Nanobody substitutions at a helix and loop surface of a transcriptional regulator

The surface this nanobody covered on its target, a transcriptional regulator (possibly a single domain of it), took in the N-terminal helix, neighbouring helices and a C-terminal loop bearing two phenylalanines. Every structure and binding outcome here was computed, and none was measured.

Target sequence: MIRQKILQQLLEWIECNLEHPISIEDIAQKSGYSRRNIQLLFRNFMHVPLGEYIRKRRLCRAAILVRLTAKSMLDIALSLHFDSQQSFSREFKKLFGCSPREYRHRDYWDLANIFPSF

Starting nanobody: QVQLVESGGGVVQPGRSLRLSCAASGFVIRFFATGWYRQAPGKQRELVASISGFGGSTNYADSVKGRFTISRDNSKNTMYLQMNSLKPEDTAVYYCAKADPFRPGSADYWGQGTQVTVSS

Co-folded model of the target and the binder:
């Protein structure tokens, strides 16, 4: 019960802070757990390592920015704290099956019937 | 172990109402987007309604808008679909689903389905 509430608050905080620096030290202090224990709790509950979760959520946020804005791929990568445009593009393609540029230039984005990620 | 269990399906006459329930276990329903899909015989599974985890925003297929309402009771870890003014074309197996947080538009867990049949 209390562990679920702490995890819920952490998930909400991560979602609101994807475009800001997120350190494991900040997460540990916010949760009241040690660095090790919050990572274990997160993995057990979410079935994915905390760092991987954050990176993948940033890629999902990037997909929205790619479709809904005119921001350059460099600006998107930097705003979401990827090391470079090249690493961003590689990880984006791994997750979405195509490059960010290809994703931006799809003929159609059907917002009327999209199952949201969150 | 993540589980989603649908209930509330049945056979009803056109114009009547049904309420579907989806009891979730192994995850906290309000952390994730969840929704209802349906699949009629010979057709692809289609998203009917969804509710976001954060903020509780709802979305509906055009074919059910104004007739169906998705909701959830976080204290019971349960999602609902209120289906009013049912039509024969609503006949399908209805599935509840949990969104995949890493693949937009996709679900990572499904219920077993509950049959809804609307016939004269």

Numbering runs sequentially along each chain, without an antibody scheme. Each mutant was made from and compared with the reference, meaning the best design so far, initially the starting nanobody.

F54Y changed a CDR2 phenylalanine that lay against the target's Leu11, Glu12 and Phe118. The mutant was predicted to roughly match the reference and was set aside. Tyr54 kept Glu12 and Phe118 but lost Leu11, while binder Phe31 gained target Met46. The added hydroxyl apparently offered little.

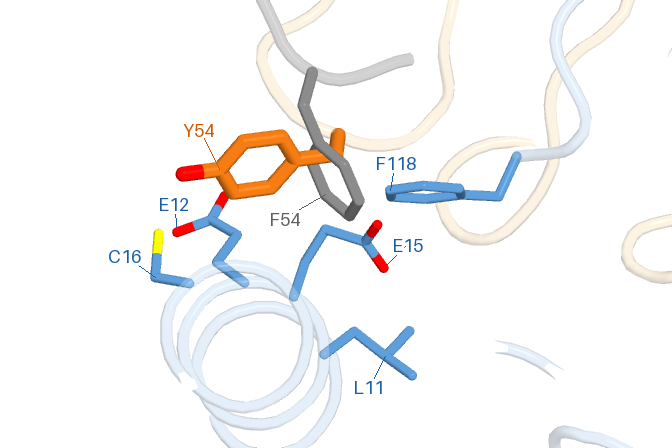
F54Y, with the old side chain gray, the new one orange, and target residues including Leu11, Glu12 and Phe118 blue. Only one of the repeated predictions is pictured each time, with dashes for its possible hydrogen bonds; a bond that most other predictions lack is treated as absent in the text.

F31L replaced a CDR1 ring that contacted target Gln4, Leu7, Gln8 and Phe45. The prediction was a far better binder, which became the reference. Leu31 gave up Gln4, kept the others and added the target's Leu11 and Met46. Binder Arg30 gained target Gln4, Lys5 and a backbone hydrogen bond to Gln8, although binder Phe54 lost Leu11. A branched aliphatic side chain probably fitted this hydrophobic patch between helices better than a flat ring.

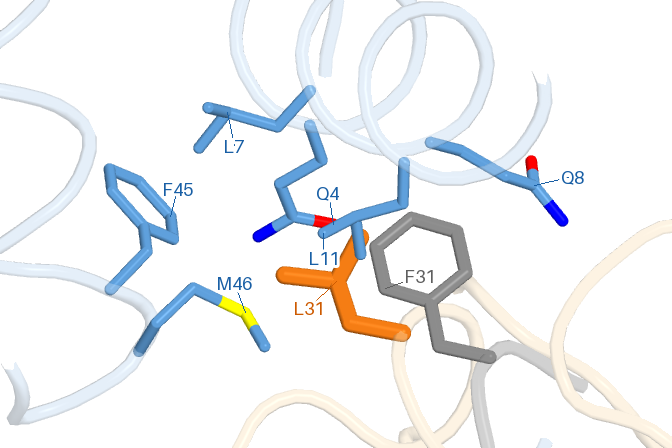
F31L among target Leu7, Gln8, Leu11, Phe45 and Met46.

D100S removed a CDR3 charge that only grazed target Ser117. The target was predicted to find this a far looser partner. Ser100 was just as peripheral, but binder Arg30 lost its recently gained contacts. The local contacts did not explain the drop; perhaps the aspartate supported the shape of CDR3.

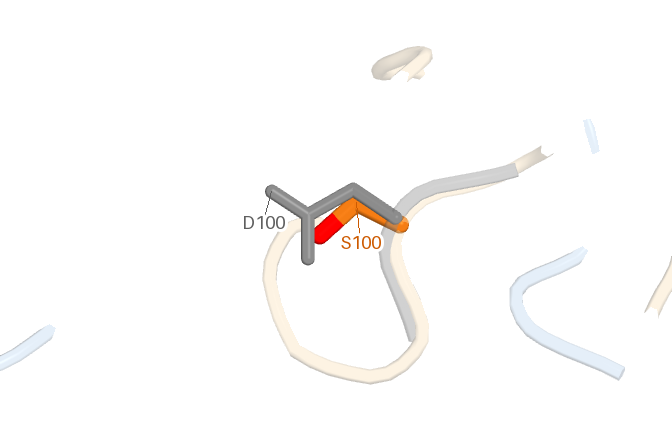
D100S, with no target residue close enough to draw.

G35Y put a large ring at the end of CDR1, where glycine had scarcely reached target Phe115. Predicted binding deteriorated sharply. The mutant could not be placed reliably on the target, so its contacts were uncertain. Tyrosine may have filled space that Phe115 needed.

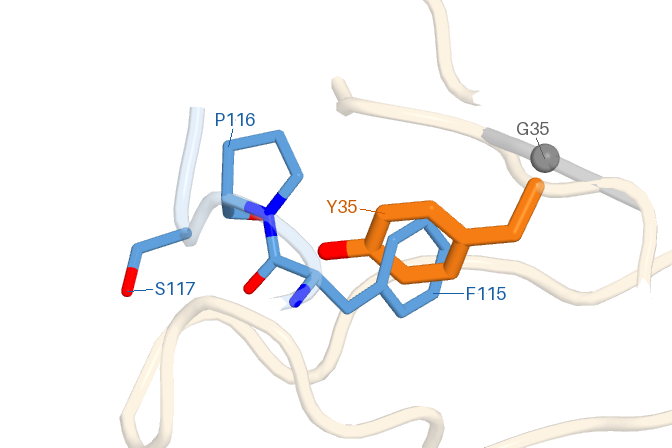
G35Y laid onto the reference's pose, beside target Phe115, Pro116 and Ser117.

G55Y enlarged a CDR2 glycine on the fringe of target Gln8 and Glu12. The reference was predicted to remain much the better binder. Tyr55 only brushed Glu12, while binder Arg30 lost target Lys5 and its backbone bond to Gln8, and binder Leu31 lost target Met46. The ring seemingly disturbed CDR1 for little return.

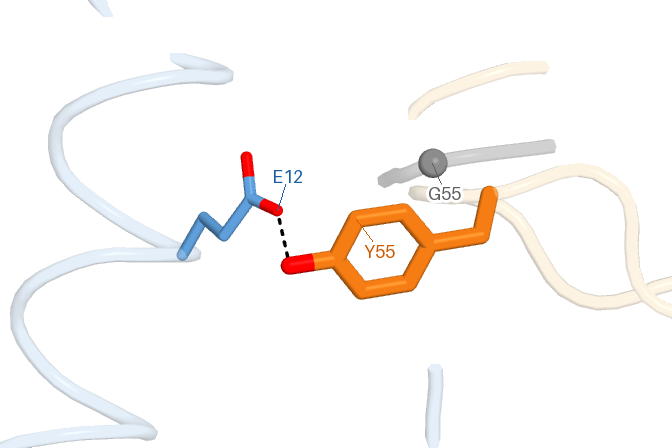
G55Y beside target Glu12.

R103L replaced a CDR3 arginine that rested on target Leu95 and hydrogen bonded to its backbone. The computed result was a far worse binder. Leu103 lost the bond and hardly reached target Leu95 or Ser117, and some CDR1 contacts went too. Arginine's length and hydrogen bond donors probably both mattered.

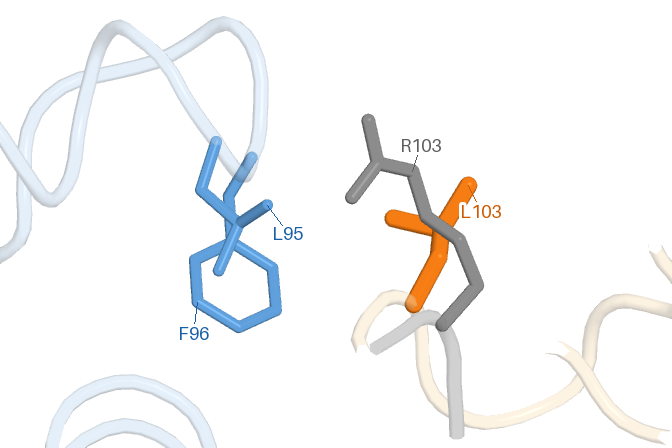
R103L near target Leu95 and Phe96.

G53S added a small side chain to a CDR2 glycine whose backbone hydrogen bonded to target Gln8. The target was expected to find this a tighter partner, and it became the reference, carrying F31L/G53S. Ser53 kept the bond and reached target Phe118, which binder Pro101 no longer touched, while binder Phe54 regained target Leu11. Serine plausibly filled a small gap beside the Phe118 ring.

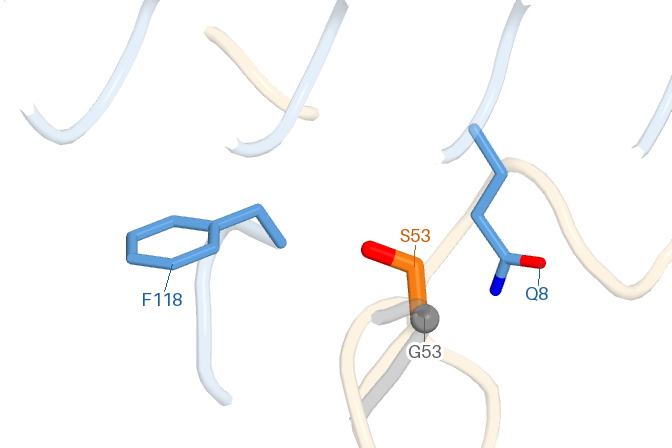
G53S with target Gln8 and Phe118.

S53K exchanged that serine, with its Gln8 bond and Phe118 contact, for a long cationic residue. Modelled binding deteriorated greatly. Lys53 still met Phe118 but lost the bond, and binder Arg30 and Leu31 shed contacts with the target's first helix. The site seemed to have room for only a small side chain.

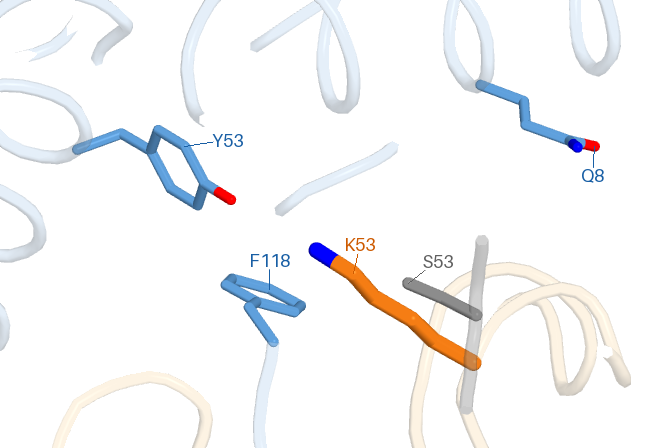
S53K with target Gln8, Tyr53 and Phe118.

F54L trimmed the CDR2 ring, which by then touched target Leu11, Glu12, Glu15 and Phe118. The mutant about equalled the reference in predicted binding and was not kept. Leu54 retained only Glu12, suggesting that the ring's other contacts brought little net benefit.

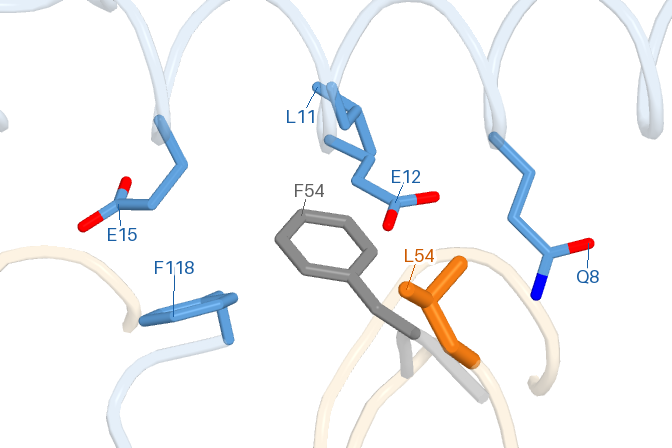
F54L near target Leu11, Glu12, Glu15 and Phe118.

P101D replaced a CDR3 proline whose backbone hydrogen bonded to target Arg57. The prediction was a much worse binder. No dependable binding geometry emerged, so contacts could not explain it. An acid near arginine can look attractive, but losing proline's rigidity and bringing charge near hydrophobic residues may both have been costly.

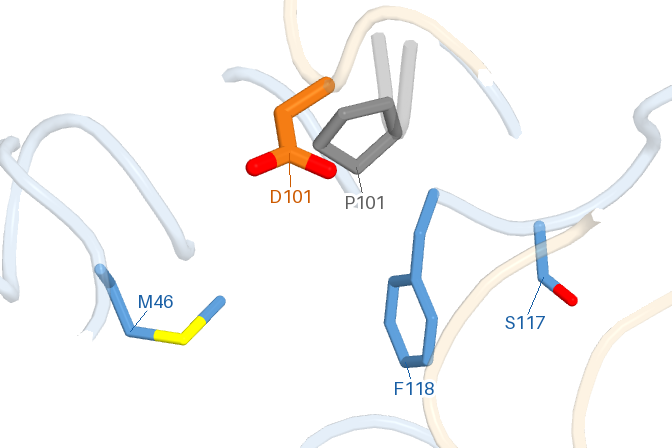
P101D with target Met46, Ser117 and Phe118.

R30Y changed the CDR1 arginine that lay along target Gln4 and Lys5 and hydrogen bonded to Gln8 through both side chain and backbone. This was modelled as a far looser partner for the target. Tyr30 touched and hydrogen bonded to Gln8 alone, while binder Leu31 lost target Met46 and binder Ser53 lost its Gln8 bond. A rigid ring probably could not follow the helix as arginine did.

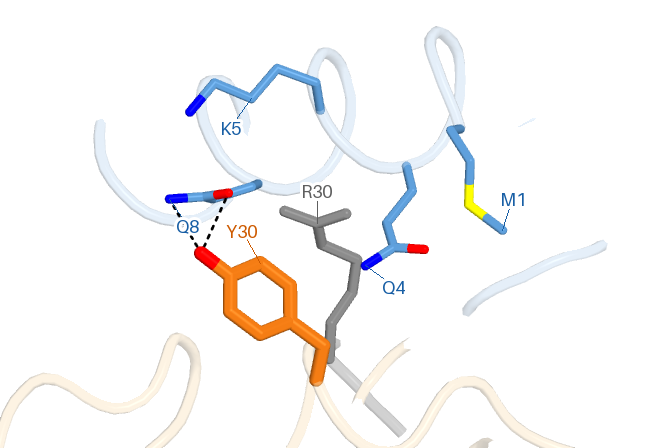
R30Y beside target Met1, Gln4, Lys5 and Gln8.

P101R put a positive residue in place of the proline that bonded through its backbone to target Arg57. Binding was predicted to deteriorate. Yet Arg101 kept that bond, contacted the target's Tyr53, Arg57 and Phe118, and hydrogen bonded to its Tyr53 and Ser117 backbone. With both charges faring worse here, proline's restraint on the loop may have been worth more than extra contacts.

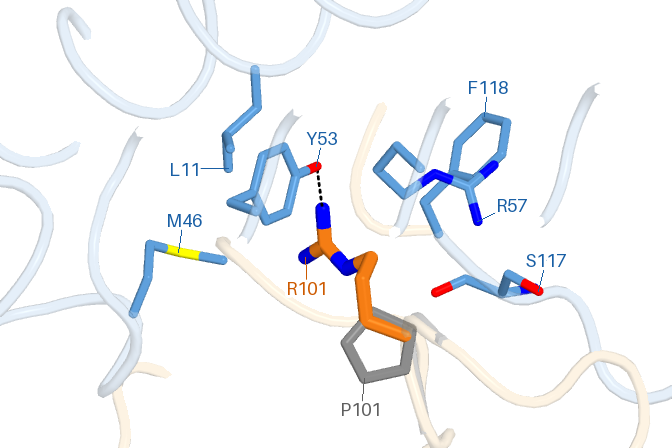
P101R among target Tyr53, Arg57, Ser117 and Phe118.

G26A added a methyl to a CDR1 glycine whose backbone hydrogen bonded to target His47. The reference was approximately matched in predicted binding and stayed in place. Ala26 lost the bond and only skimmed His47, so this peripheral interaction was probably dispensable.

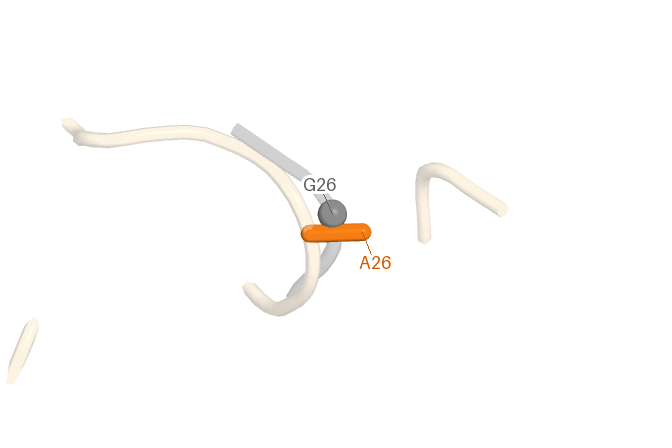
G26A, with no target residue near enough to show.

F54G removed the whole side chain that met target Leu11, Glu12, Glu15 and Phe118. The computed result was a better binder, and F31L/G53S/F54G became the reference. Gly54 lost those contacts and made a backbone hydrogen bond to target Gln8, while binder Arg30 and Ser53 lost their backbone bonds to it. Binder Pro104 also gained target Ser117. Since tyrosine and leucine had changed little, the benefit probably came from glycine's backbone freedom.

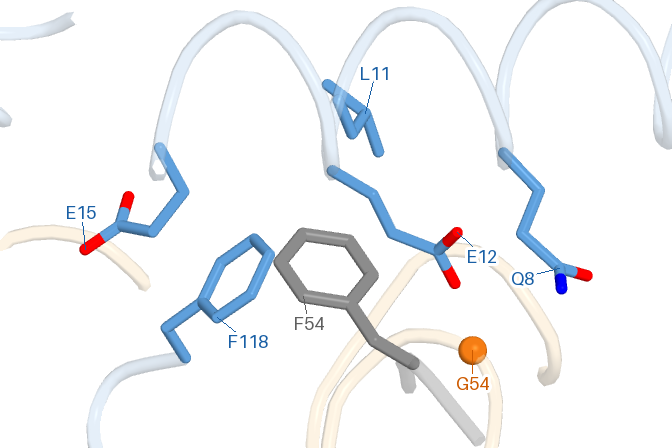
F54G with target Gln8, Leu11, Glu12, Glu15 and Phe118.

R30A shortened the arginine that still contacted target Gln4 and Lys5 and hydrogen bonded to Gln8. The target was predicted to find it a looser partner. Ala30 touched Gln8 and bonded to it through the backbone, while binder Gly54 lost its own bond. Like tyrosine, alanine abandoned Gln4 and Lys5, suggesting that arginine's reach mattered.

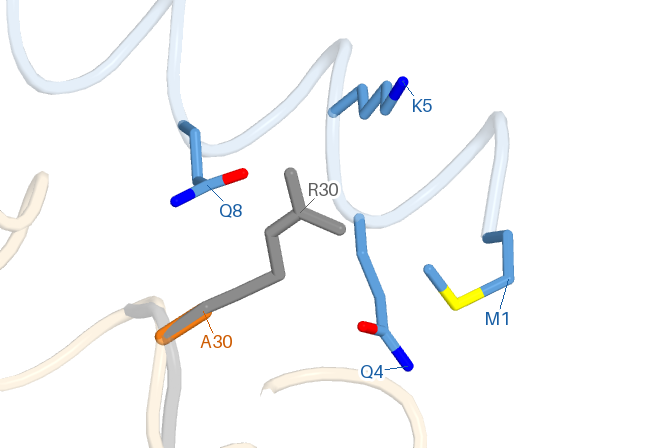
R30A near target Met1, Gln4, Lys5 and Gln8.

G105L altered a CDR3 glycine that hydrogen bonded, backbone to backbone, with target Phe115. Predicted binding fell steeply. Leu105 met target Ile114 but lost the bond; binder Ala33 also lost target Pro116 and Phe118, and binder Tyr37 lost Phe115. The added bulk likely pushed the target's loop away.

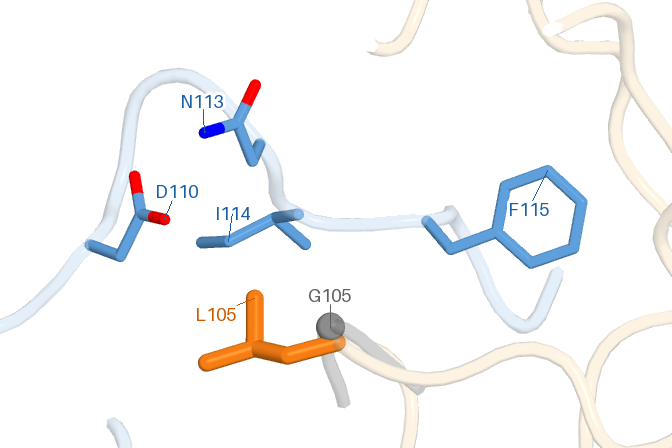
G105L beside target Asn113, Ile114 and Phe115.

G105Y placed an aromatic residue at the same backbone link to target Phe115. The reference was expected to stay the better binder. Tyr105 preserved the bond and reached target Trp109 and Ile114, but binder Gly54 lost its bond to target Gln8 and binder Phe102 lost target Arg57. Keeping the link may explain why tyrosine cost less than leucine, though neither seemed to fit as glycine did.

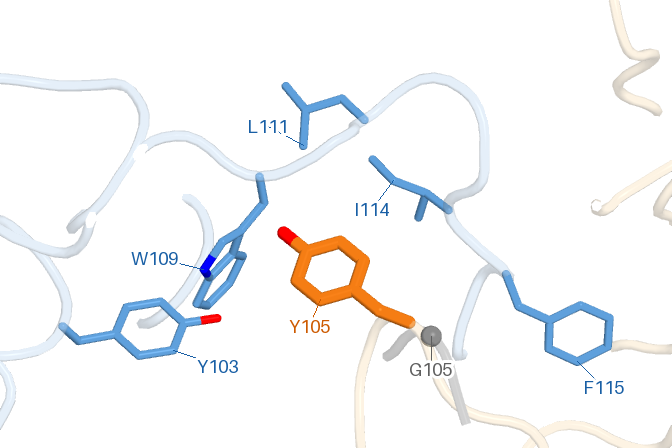
G105Y beside target Trp109, Ile114 and Phe115.

The best design overall was F31L/G53S/F54G, predicted to bind far better than the start, with a confidently modelled interface.

Final nanobody: QVQLVESGGGVVQPGRSLRLSCAASGFVIRLFATGWYRQAPGKQRELVASISSGGGSTNYADSVKGRFTISRDNSKNTMYLQMNSLKPEDTAVYYCAKADPFRPGSADYWGQGTQVTVSS

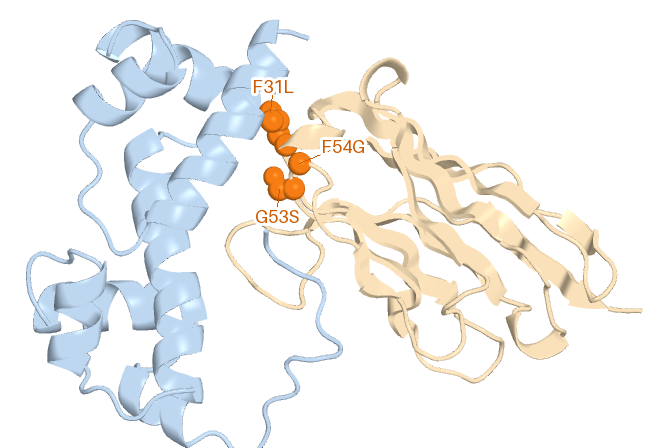
The final complex, with the target pale blue, the binder pale orange and the changes F31L/G53S/F54G as orange spheres.

Along the target's first helix, the predictions favored a long, hydrogen bonding Arg30, an aliphatic Leu31 that also reached target Phe45 and Met46, and a compact CDR2 with Ser53, Gly54 and Gly55. Target Phe115 was surrounded by binder Tyr37, Leu47, Ser50, Ala97, Ala99 and Ala107, and binder Phe102 lay against target Val48, Tyr53, Lys56 and Arg57, although none of these binder positions was varied. In CDR3, the predictions favored keeping the acidic Asp100, the rigid Pro101, the long Arg103 and Gly105 with its backbone bond. They disfavored bulk at binder positions 35, 53, 55 and 105, and charge at 101, even where the larger residue added contacts.